The target was a glutaredoxin-like protein from Streptomyces.

Target sequence: MQGTLTMYSTTWCGYCRRLKSQLDREGISYVEINIEEDPQSAAFVEKANNGNQTVPTVLVVPPNGGENIVMTNPSLAQVKQALAI

Starting antibody Fv, with heavy (HC) and light (LC) chains each numbered sequentially: VH: QVQLQQSGAELSKPGASVKMSCKASGYTFTSNAIHWIKQRPGQGLEWIGYINLKTGGTEYNQNFKDKATLTADKSSSTAYMELSSLTSEDSAVYYCARFTETDSYWGQGTTLTVSS VL: DIQLTQSPSSLAVSAGDNVTMSCKSSQSDDADDPDLISLAWYQQKPGQSPKLLIYWLSRRHSGVPDRFTGSGSGTDFTLTISRVQVEDLAIYYCHQSLHLMTFGGGTKLEIK

Structure prediction before any mutation:
């Protein structure tokens, strides 16, 4: 079973645009959620970031049933490592 | 048309607090952040922070964490900024703004004068 | 926090001149695609709210004349105005949205 990647973002976030471009260029699939439109996702990001809505924040469900990994403003390399690719 | 309508000018005394508003209208945009920007007379623009109108979540410029408090009323699509412990350094025009990837929308500004 | 330093703080030119103003960032923006550089320029005419001129380093916002040009890389960014017009009298701010938001201190353009 492949791992999954969710990226939490806003439309004006430069690092979000950067990471999306890197993922797209390598053909890595992800789901993007704009936290400005989704209260539940905004709350998740806040909890992950000590009360701040810091983006990009990513959620990786690893391919082998390991524990979910949450990363704030990760590099592409860190995302690939979490996805085991 | 996206519009941001700000509350009228304020005259305050040192040590007081003031609350100003920014009402979003014209299109459905309760899911967007409202940013606040300070401009002192003859000075540049300072980003204060934003509030998400849908969730109430905030981010602040560190220089304004103890000065500004951002709140929102989702039902009226209105953002509020409260400034506390006013000094003459708080005399400025305060803008609210909305930013997208490729555009920005600005309110008309609220002038605050703090004088003894 | 990303800091933006603009220079000069002001300049005065004659109509028809070409001008260049600088914005220096405390953090390098070294994207290999210019459209991934989250640097913008705003124009503020007297008594008005700021207006977006340039976004994504070099993209002109709708209605902005082609005499306005944004460029740069790394930490060094420029706005160039060719054949300055009287209506270009304004303060120009650079702006970053790579992480949160920051404005530069502004460059005031005057026509002498």
């Amino acid at each position: 079973m492949q791992g999954t990647l969710t990226m939490y973002s806003t439309t004006w976030c430069g690092y979000c645009r950067r990471l999306k471009s890197q993922l797209d260029r390598e053909g890595i699939s992800y789901v993007e959620i704009n936290i400005e439109e989704d209260p539940q996702s905004a709350a998740f990001v806040e909890k992950a970031n000590n009360g701040n809505q810091t983006v990009p924040t990513v959620l990786v469900v690893p391919p082998n049933g390991g524990e979910n990994i949450v990363m704030t403003n990760p590099s592409l390399a860190q995302v690939k490592q979490a996805l085991a690719i | 048309q996206v519009q941001l309508q700000q509350s009228g000018a304020e005259l305050s005394k040192p040590g007081a607090s003031v609350k100003m508003s920014c009402k979003a209208s014209g299109y459905t945009f309760t899911s967007n952040a409202i940013h606040w920007i300070k401009q002192r007379p003859g000075q540049g623009l300072e980003w204060i922070g934003y509030i998400n109108l849908k969730t109430g979540g905030t981010e602040y410029n560190q220089n304004f964490k103890d000065k500004a408090t951002l709140t929102a009323d989702k039902s009226s699509s209105t953002a509020y900024m409260e400034l506390s412990s006013l000094t003459s350094e708080d005399s400025a025009v305060y803008y609210c703004a909305r930013f997208t990837e490729t555009d920005s929308y600005w309110g008309q500004g609220t002038t605050l004068t703090v004088s003894s | 926090d990303i800091q933006l330093t603009q220079s000069p703080s002001s300049l005065a030119v004659s109509a028809g001149d070409n001008v260049t103003m600088s914005c220096k960032s405390s953090q390098s923006d070294d994207a290999d695609d210019p459209d991934l550089i989250s640097l913008a320029w705003y124009q503020q005419k007297p008594g008005q709210s700021p207006k977006l001129l340039i976004y994504w380093l070099s993209r002109r916002h709708s209605g902005v004349p082609d005499r306005f040009t944004g460029s740069g890389s790394g930490t060094d960014f420029t706005l160039t105005i060719s054949r300055v017009q009287v209506e270009d009298l304004a303060i120009y701010y650079c702006h970053q949205s790579l992480h949160l938001m920051t404005f530069g201190g502004g460059t005031k353009l005057e026509i002498k």

All structures, and every verdict on whether binding rose, fell or held steady, were computed rather than measured.

## Mutant 1: HC E101D

HC E101D, in CDR-H3, was predicted to be harmless. The glutamate had rested against target T11, whereas the shorter aspartate only grazed T11, W12 and R17. The charge was preserved, and the T11 contact apparently counted for little. With nothing gained, the starting design remained the baseline.

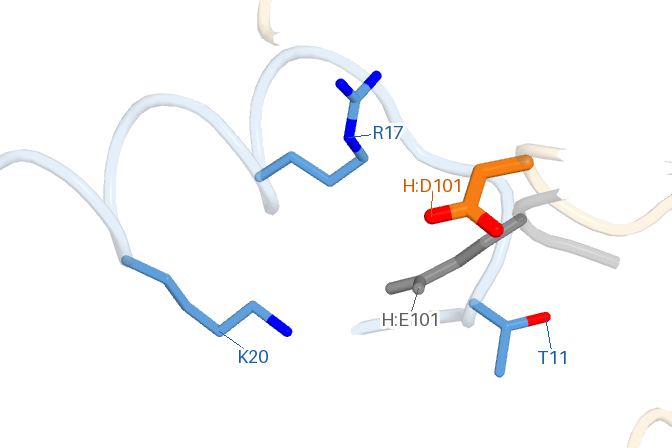
HC E101D near target T11, R17 and K20, with the old side chain gray, the new one orange and target residues blue. Each close-up shows one of several predicted models, with close polar atoms joined by dashes; the text goes by what most predictions agree on, which may be fewer bonds.

## Mutant 2: LC L36G and M101L

With LC L36G and M101L, the antibody was predicted to bind worse. In CDR-L1, L36 had lain against target R17 and S21, its backbone hydrogen-bonded to R18. In CDR-L3, M101 had contacted target W12. Glycine removes a side chain and loosens the backbone, and leucine is less adaptable than methionine, so either could have cost packing. The mutant could not be placed reliably on the target, and both substitutions were dropped.

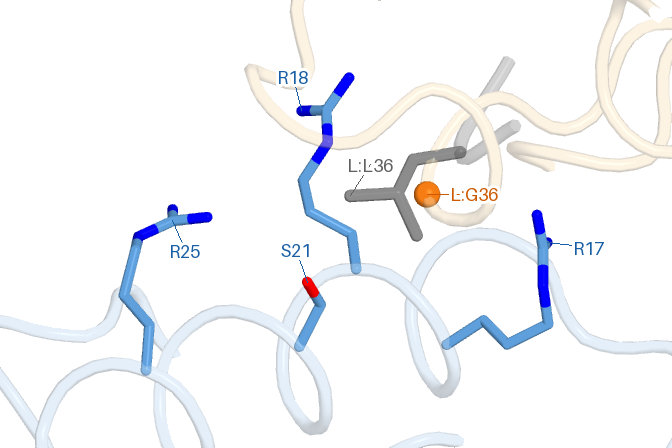
LC L36G with target R17, R18, S21 and R25.

## Mutant 3: HC N32Q and E59R, LC L36S

Combining HC N32Q, HC E59R and LC L36S gave what was expected to be a weaker binder. HC N32 had only brushed target E36, but HC E59, in CDR-H2, had touched target N52 and hydrogen-bonded to the Q53 backbone. Reversing that charge or shrinking LC L36 were plausible causes. No dependable binding mode emerged to tell them apart, and the baseline stood.

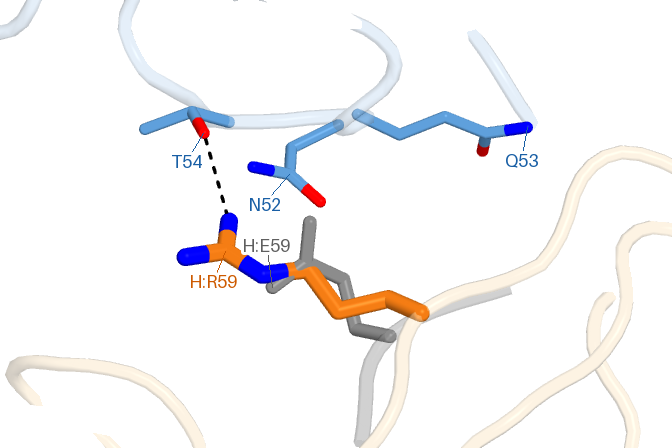
HC E59R with target N52, Q53 and T54.

## Mutant 4: HC E59R, LC D32Y and S38Y

The modelled interface deteriorated with HC E59R, LC D32Y and LC S38Y. In CDR-L1, D32 had been at the fringe of target R25, and S38 had hydrogen-bonded to R17. Bulky tyrosines may have suited this arginine-rich helix less well than small polar or acidic residues. However, the placement was again uncertain and E59R was again present, so no single substitution could be blamed. None was kept.

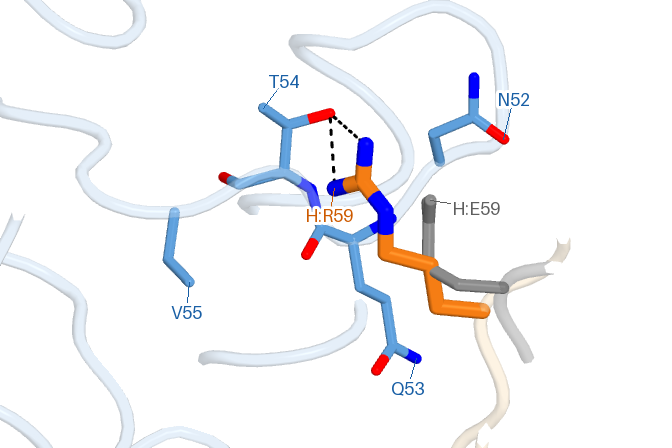
HC E59R with target N52, Q53, T54 and V55.

## Mutant 5: LC Q27N

LC Q27N, in CDR-L1, left predicted binding about the same. The glutamine had hydrogen-bonded to target Y15, while asparagine, one carbon shorter, hardly reached it. That bond therefore seemed dispensable. The baseline did not change.

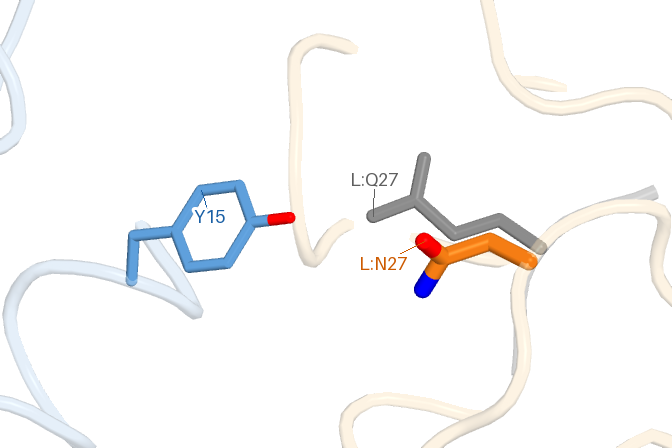
LC Q27N beside target Y15.

## Mutant 6: HC S31N, G57F and T58S

The mutant carrying HC S31N, G57F and T58S was predicted to bind far better. In CDR-H2, G57 had scarcely met the target, but phenylalanine settled against target T10, I35, E36 and Q53. S58 formed a backbone hydrogen bond to Q53, where threonine had made no lasting contact. In CDR-H1, N31 gave up the serine's contact with target E37.

The antibody also shifted. HC Y50 moved from target W12 to E36, HC N52 hydrogen-bonded to E36, and HC T55 bonded to its backbone. The backbone bond from HC A33 to E36 was lost, as was the contact of HC T55 with target P39. Burying a new aromatic ring was an attractive explanation for the gain, though this mutant did not isolate it. All three substitutions entered the baseline.

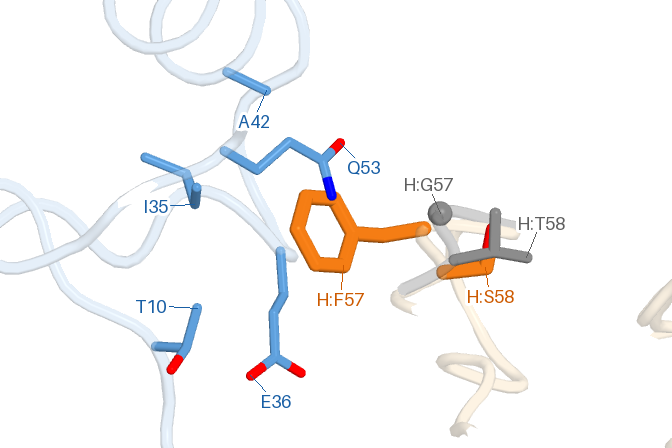
HC G57F and T58S with target T10, I35, E36, A42 and Q53, the old binder laid onto the new pose.

## Mutant 7: HC S58D and F99Y

Together, HC S58D and F99Y were predicted to be helpful. D58 kept the backbone hydrogen bond to target Q53. In CDR-H3, F99 had only skimmed target W12, whereas tyrosine packed against it and hydrogen-bonded to it through the HC backbone. Nearby, HC E101 gained a salt bridge to target R17. The new contacts suggested a better-seated CDR-H3, and the pair was carried forward.

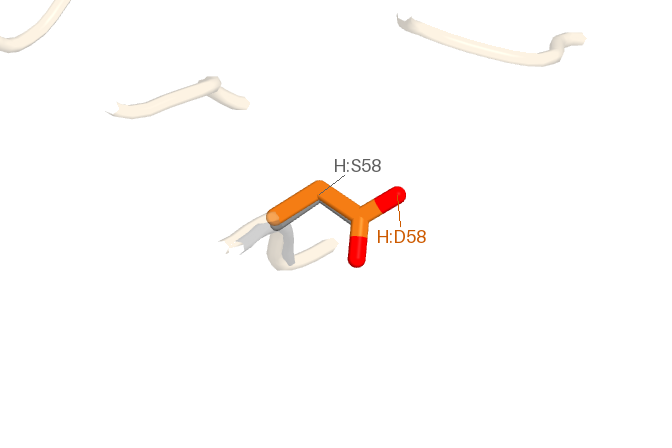
HC S58D, with no target residue close enough to be drawn.

## Mutant 8: HC Y99F

Reverting with HC Y99F produced what was expected to be a much weaker binder. Phenylalanine made only glancing contact with target T11 and W12, without the backbone hydrogen bond. The salt bridge from HC E101 to target R17 disappeared, as did the contact between HC F57 and target T10.

Because D58 was still present, the previous gain appeared to depend on the tyrosine. Its hydroxyl may have helped position the loop, although the contacts did not show how. Y99 stayed.

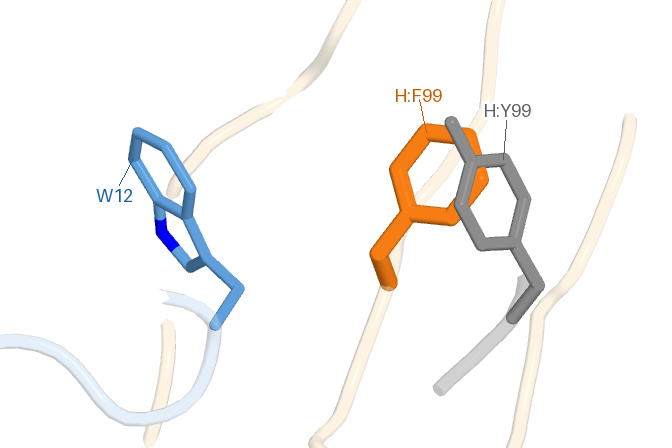
HC Y99F beside target W12.

## Mutant 9: HC Y99P

The modelled interface deteriorated sharply with HC Y99P. Proline made no persistent target contact, having neither an aromatic ring to lay against W12 nor a backbone NH to donate. The antibody shifted, and HC Y50 and N52 lost their hydrogen bonds to target E36. New CDR-H1 contacts with target N34, E36 and E37 evidently did not compensate. The baseline was retained.

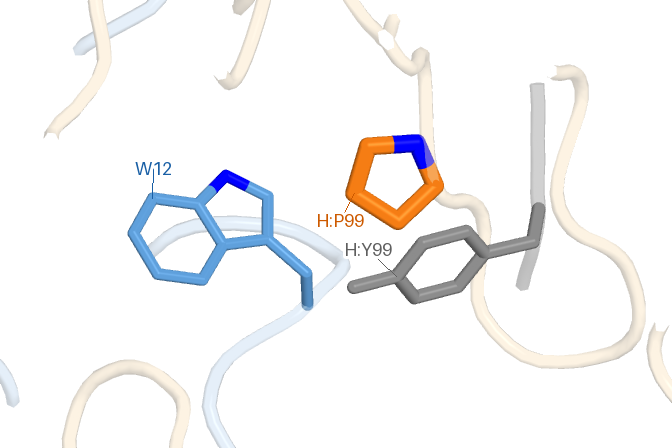
HC Y99P beside target W12.

## Mutant 10: HC F57L, LC D30E

HC F57L with LC D30E was predicted to be very harmful. Leucine touched target A42 and Q53 but abandoned T10, I35 and E36. HC Y50 swung back from E36 to W12, and HC T55 lost its bond to the E36 backbone. In CDR-L1, E30 lost the backbone hydrogen bond that D30 had made to target R18. Leucine may have been a poor stand-in for a flat ring, but the two effects could not be separated. Neither substitution was kept.

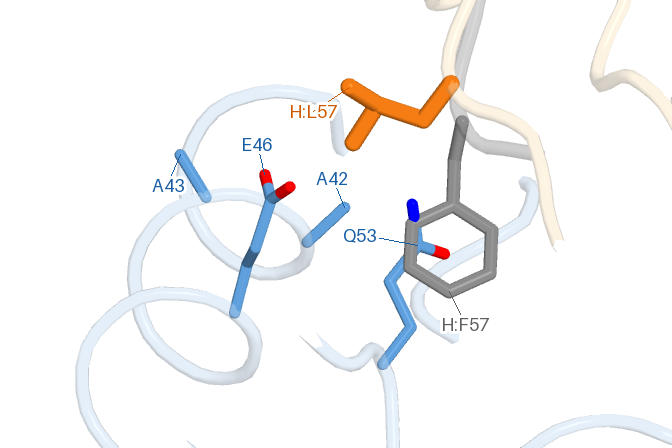
HC F57L with target A42, A43, E46 and Q53, the old binder laid onto the new pose.

## Mutant 11: HC N52V

On its own, HC N52V in CDR-H2 was predicted to make binding far worse. Valine still touched target E36 but could not hydrogen-bond to it as asparagine had. HC Y50 and T55 lost their bonds to that residue too, and several contacts of the starting design returned. The asparagine probably anchored a cooperative polar network around E36, which a nonpolar side chain could not sustain. N52 was retained.

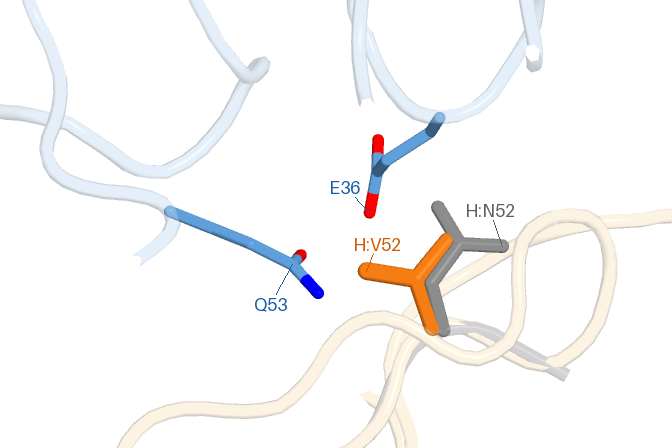
HC N52V with target E36 and Q53, the old binder laid onto the new pose.

## Mutant 12: HC H35K and F57G

The HC H35K and F57G mutant was expected to be a weaker binder. In CDR-H1, lysine maintained contact with target W12 but lost the histidine's hydrogen bond to it. G57 vacated the phenylalanine's patch and barely reached target Q53. Once more, HC Y50 and T55 let go of their bonds to target E36. The decline was less severe than in mutant 10 despite the smaller residue at HC 57, which the contacts did not explain. The baseline stood.

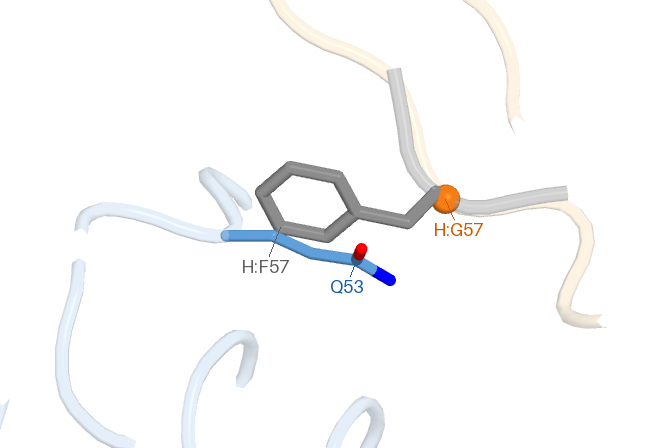
HC F57G near target Q53, the old binder laid onto the new pose.

## Mutant 13: HC F57H

With HC F57H alone, the antibody was predicted to bind much worse. Histidine lay against target A42 instead of T10, I35, E36 and Q53. The hydrogen bonds from HC Y50 to target E36 and from the HC D58 backbone to Q53 were lost. This isolated the importance of F57 and suggested that a smaller, more polar ring could not fill its site. Phenylalanine stayed.

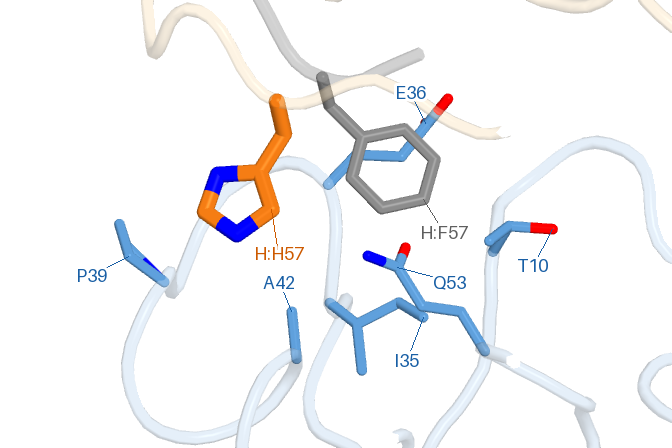
HC F57H with target T10, I35, E36, P39, A42 and Q53.

## Mutant 14: LC M101F

The modelled interface improved greatly with LC M101F, in CDR-L3. Like methionine, phenylalanine packed against target W12, but now LC H95 also contacted the tryptophan and LC S97 hydrogen-bonded to it. A broad, rigid ring probably complemented the indole better and drew the loop around it. This would also fit leucine's showing in mutant 2, though it had not been tested alone. The mutant became the baseline.

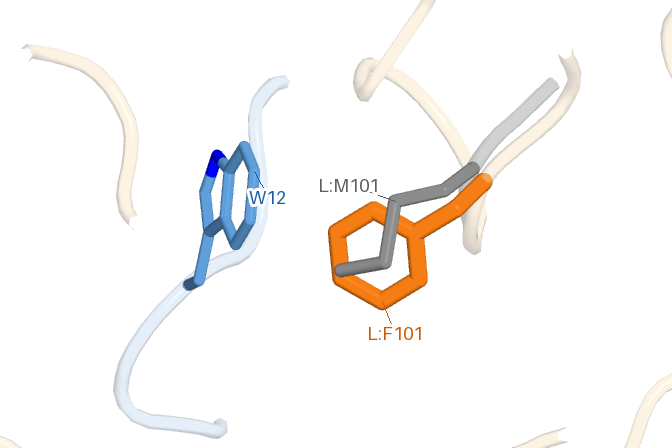
LC M101F beside target W12.

## Mutant 15: HC E101V

HC E101V was predicted to be strongly harmful. By this stage the glutamate lay against target W12 and formed a salt bridge with R17, and valine did neither. HC H35 also lost contact with W12, while LC D30 and L36 lost their backbone bonds to target R18. Aspartate had been tolerated in the starting design, so negative charge seemed the likely requirement, although the baselines differed. E101 was kept.

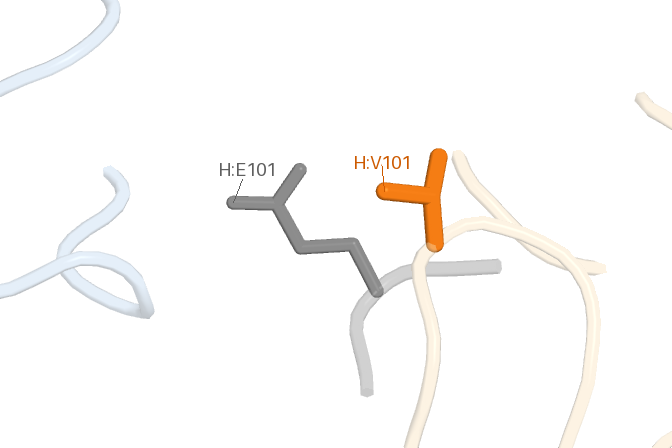
HC E101V, the old binder laid onto the new pose, with no target residue close enough to be drawn.

## Mutant 16: HC Y99F and T100Y, LC D29E

Predicted binding was far worse with HC Y99F, HC T100Y and LC D29E. F99 still touched target W12, and Y100 reached T11, where threonine had merely grazed W12. In CDR-L1, the longer E29 lost the aspartate's salt bridge to target R18. The antibody shifted, breaking the hydrogen bonds from HC Y50 and N52 to target E36. Y99F had already been damaging alone, so the roles of the other substitutions remained unclear. All were discarded.

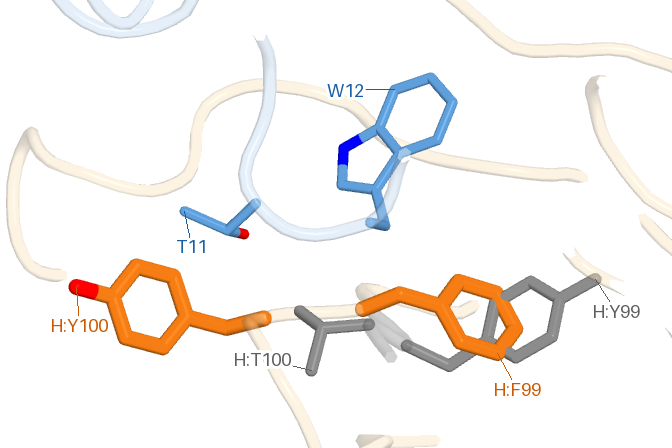
HC Y99F and T100Y with target T11 and W12, the old binder laid onto the new pose.

## Mutant 17: HC F57N

HC F57N was expected to yield a far weaker binder. No trustworthy complex was obtained, so the new contacts were unknown. A small polar amide presumably could not replace the ring against target T10, I35, E36 and Q53, consistent with the other replacements of F57. The baseline was unchanged.

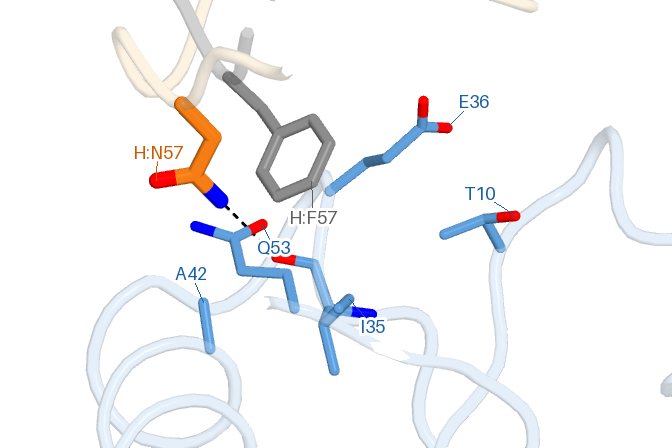
HC F57N with target T10, I35, E36, A42 and Q53.

## What the predictions favored

The best design was mutant 14, carrying HC S31N, G57F, T58D and F99Y and LC M101F. Its interface was modelled with confidence, and it was predicted to bind far better than the starting antibody.

Final sequence: VH: QVQLQQSGAELSKPGASVKMSCKASGYTFTNNAIHWIKQRPGQGLEWIGYINLKTGFDEYNQNFKDKATLTADKSSSTAYMELSSLTSEDSAVYYCARYTETDSYWGQGTTLTVSS VL: DIQLTQSPSSLAVSAGDNVTMSCKSSQSDDADDPDLISLAWYQQKPGQSPKLLIYWLSRRHSGVPDRFTGSGSGTDFTLTISRVQVEDLAIYYCHQSLHLFTFGGGTKLEIK

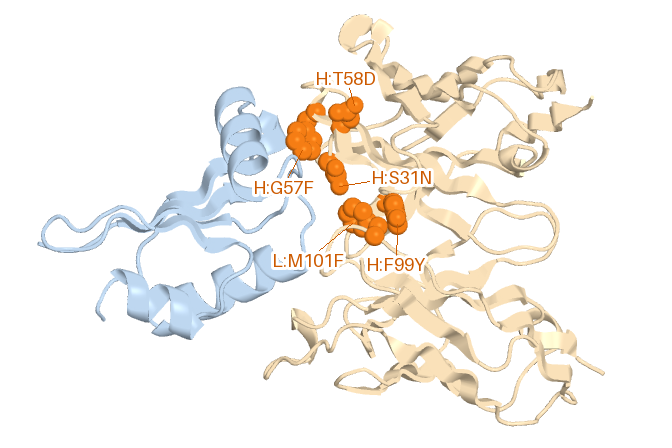
The final complex, with the target pale blue, the binder pale orange and side chains that differ from the start as orange spheres.

The predictions favored an aromatic enclosure for target W12, built from HC Y99 and LC F101 with HC H35 and LC H95 alongside. Next to it, the backbone of LC S97 and L98 hydrogen-bonded to target G14 and Y15.

Around target E36, they favored hydrogen-bonding side chains at HC Y50, N52 and T55, together with a large nonpolar ring at HC 57 covering target T10, I35, E36 and Q53. The target's basic helix was matched by acids, with HC E101 at R17, LC D29 at R18 and LC D32 at R25. LC L36 and S38 added packing and hydrogen bonds there. Of these helix contacts, only HC E101 was tested singly.

The clearest things to avoid were smaller or more polar residues at HC 57, phenylalanine or proline at HC 99, and valine in place of HC N52 or E101. Shrinking LC L36 and placing arginine at HC 59 were also disfavored, though only in combination with other substitutions. Many of the mutants predicted to bind worse lost contacts well beyond the substituted residue, so the preferred side chains appeared to be those that also held their neighbors against W12, E36 and the arginines.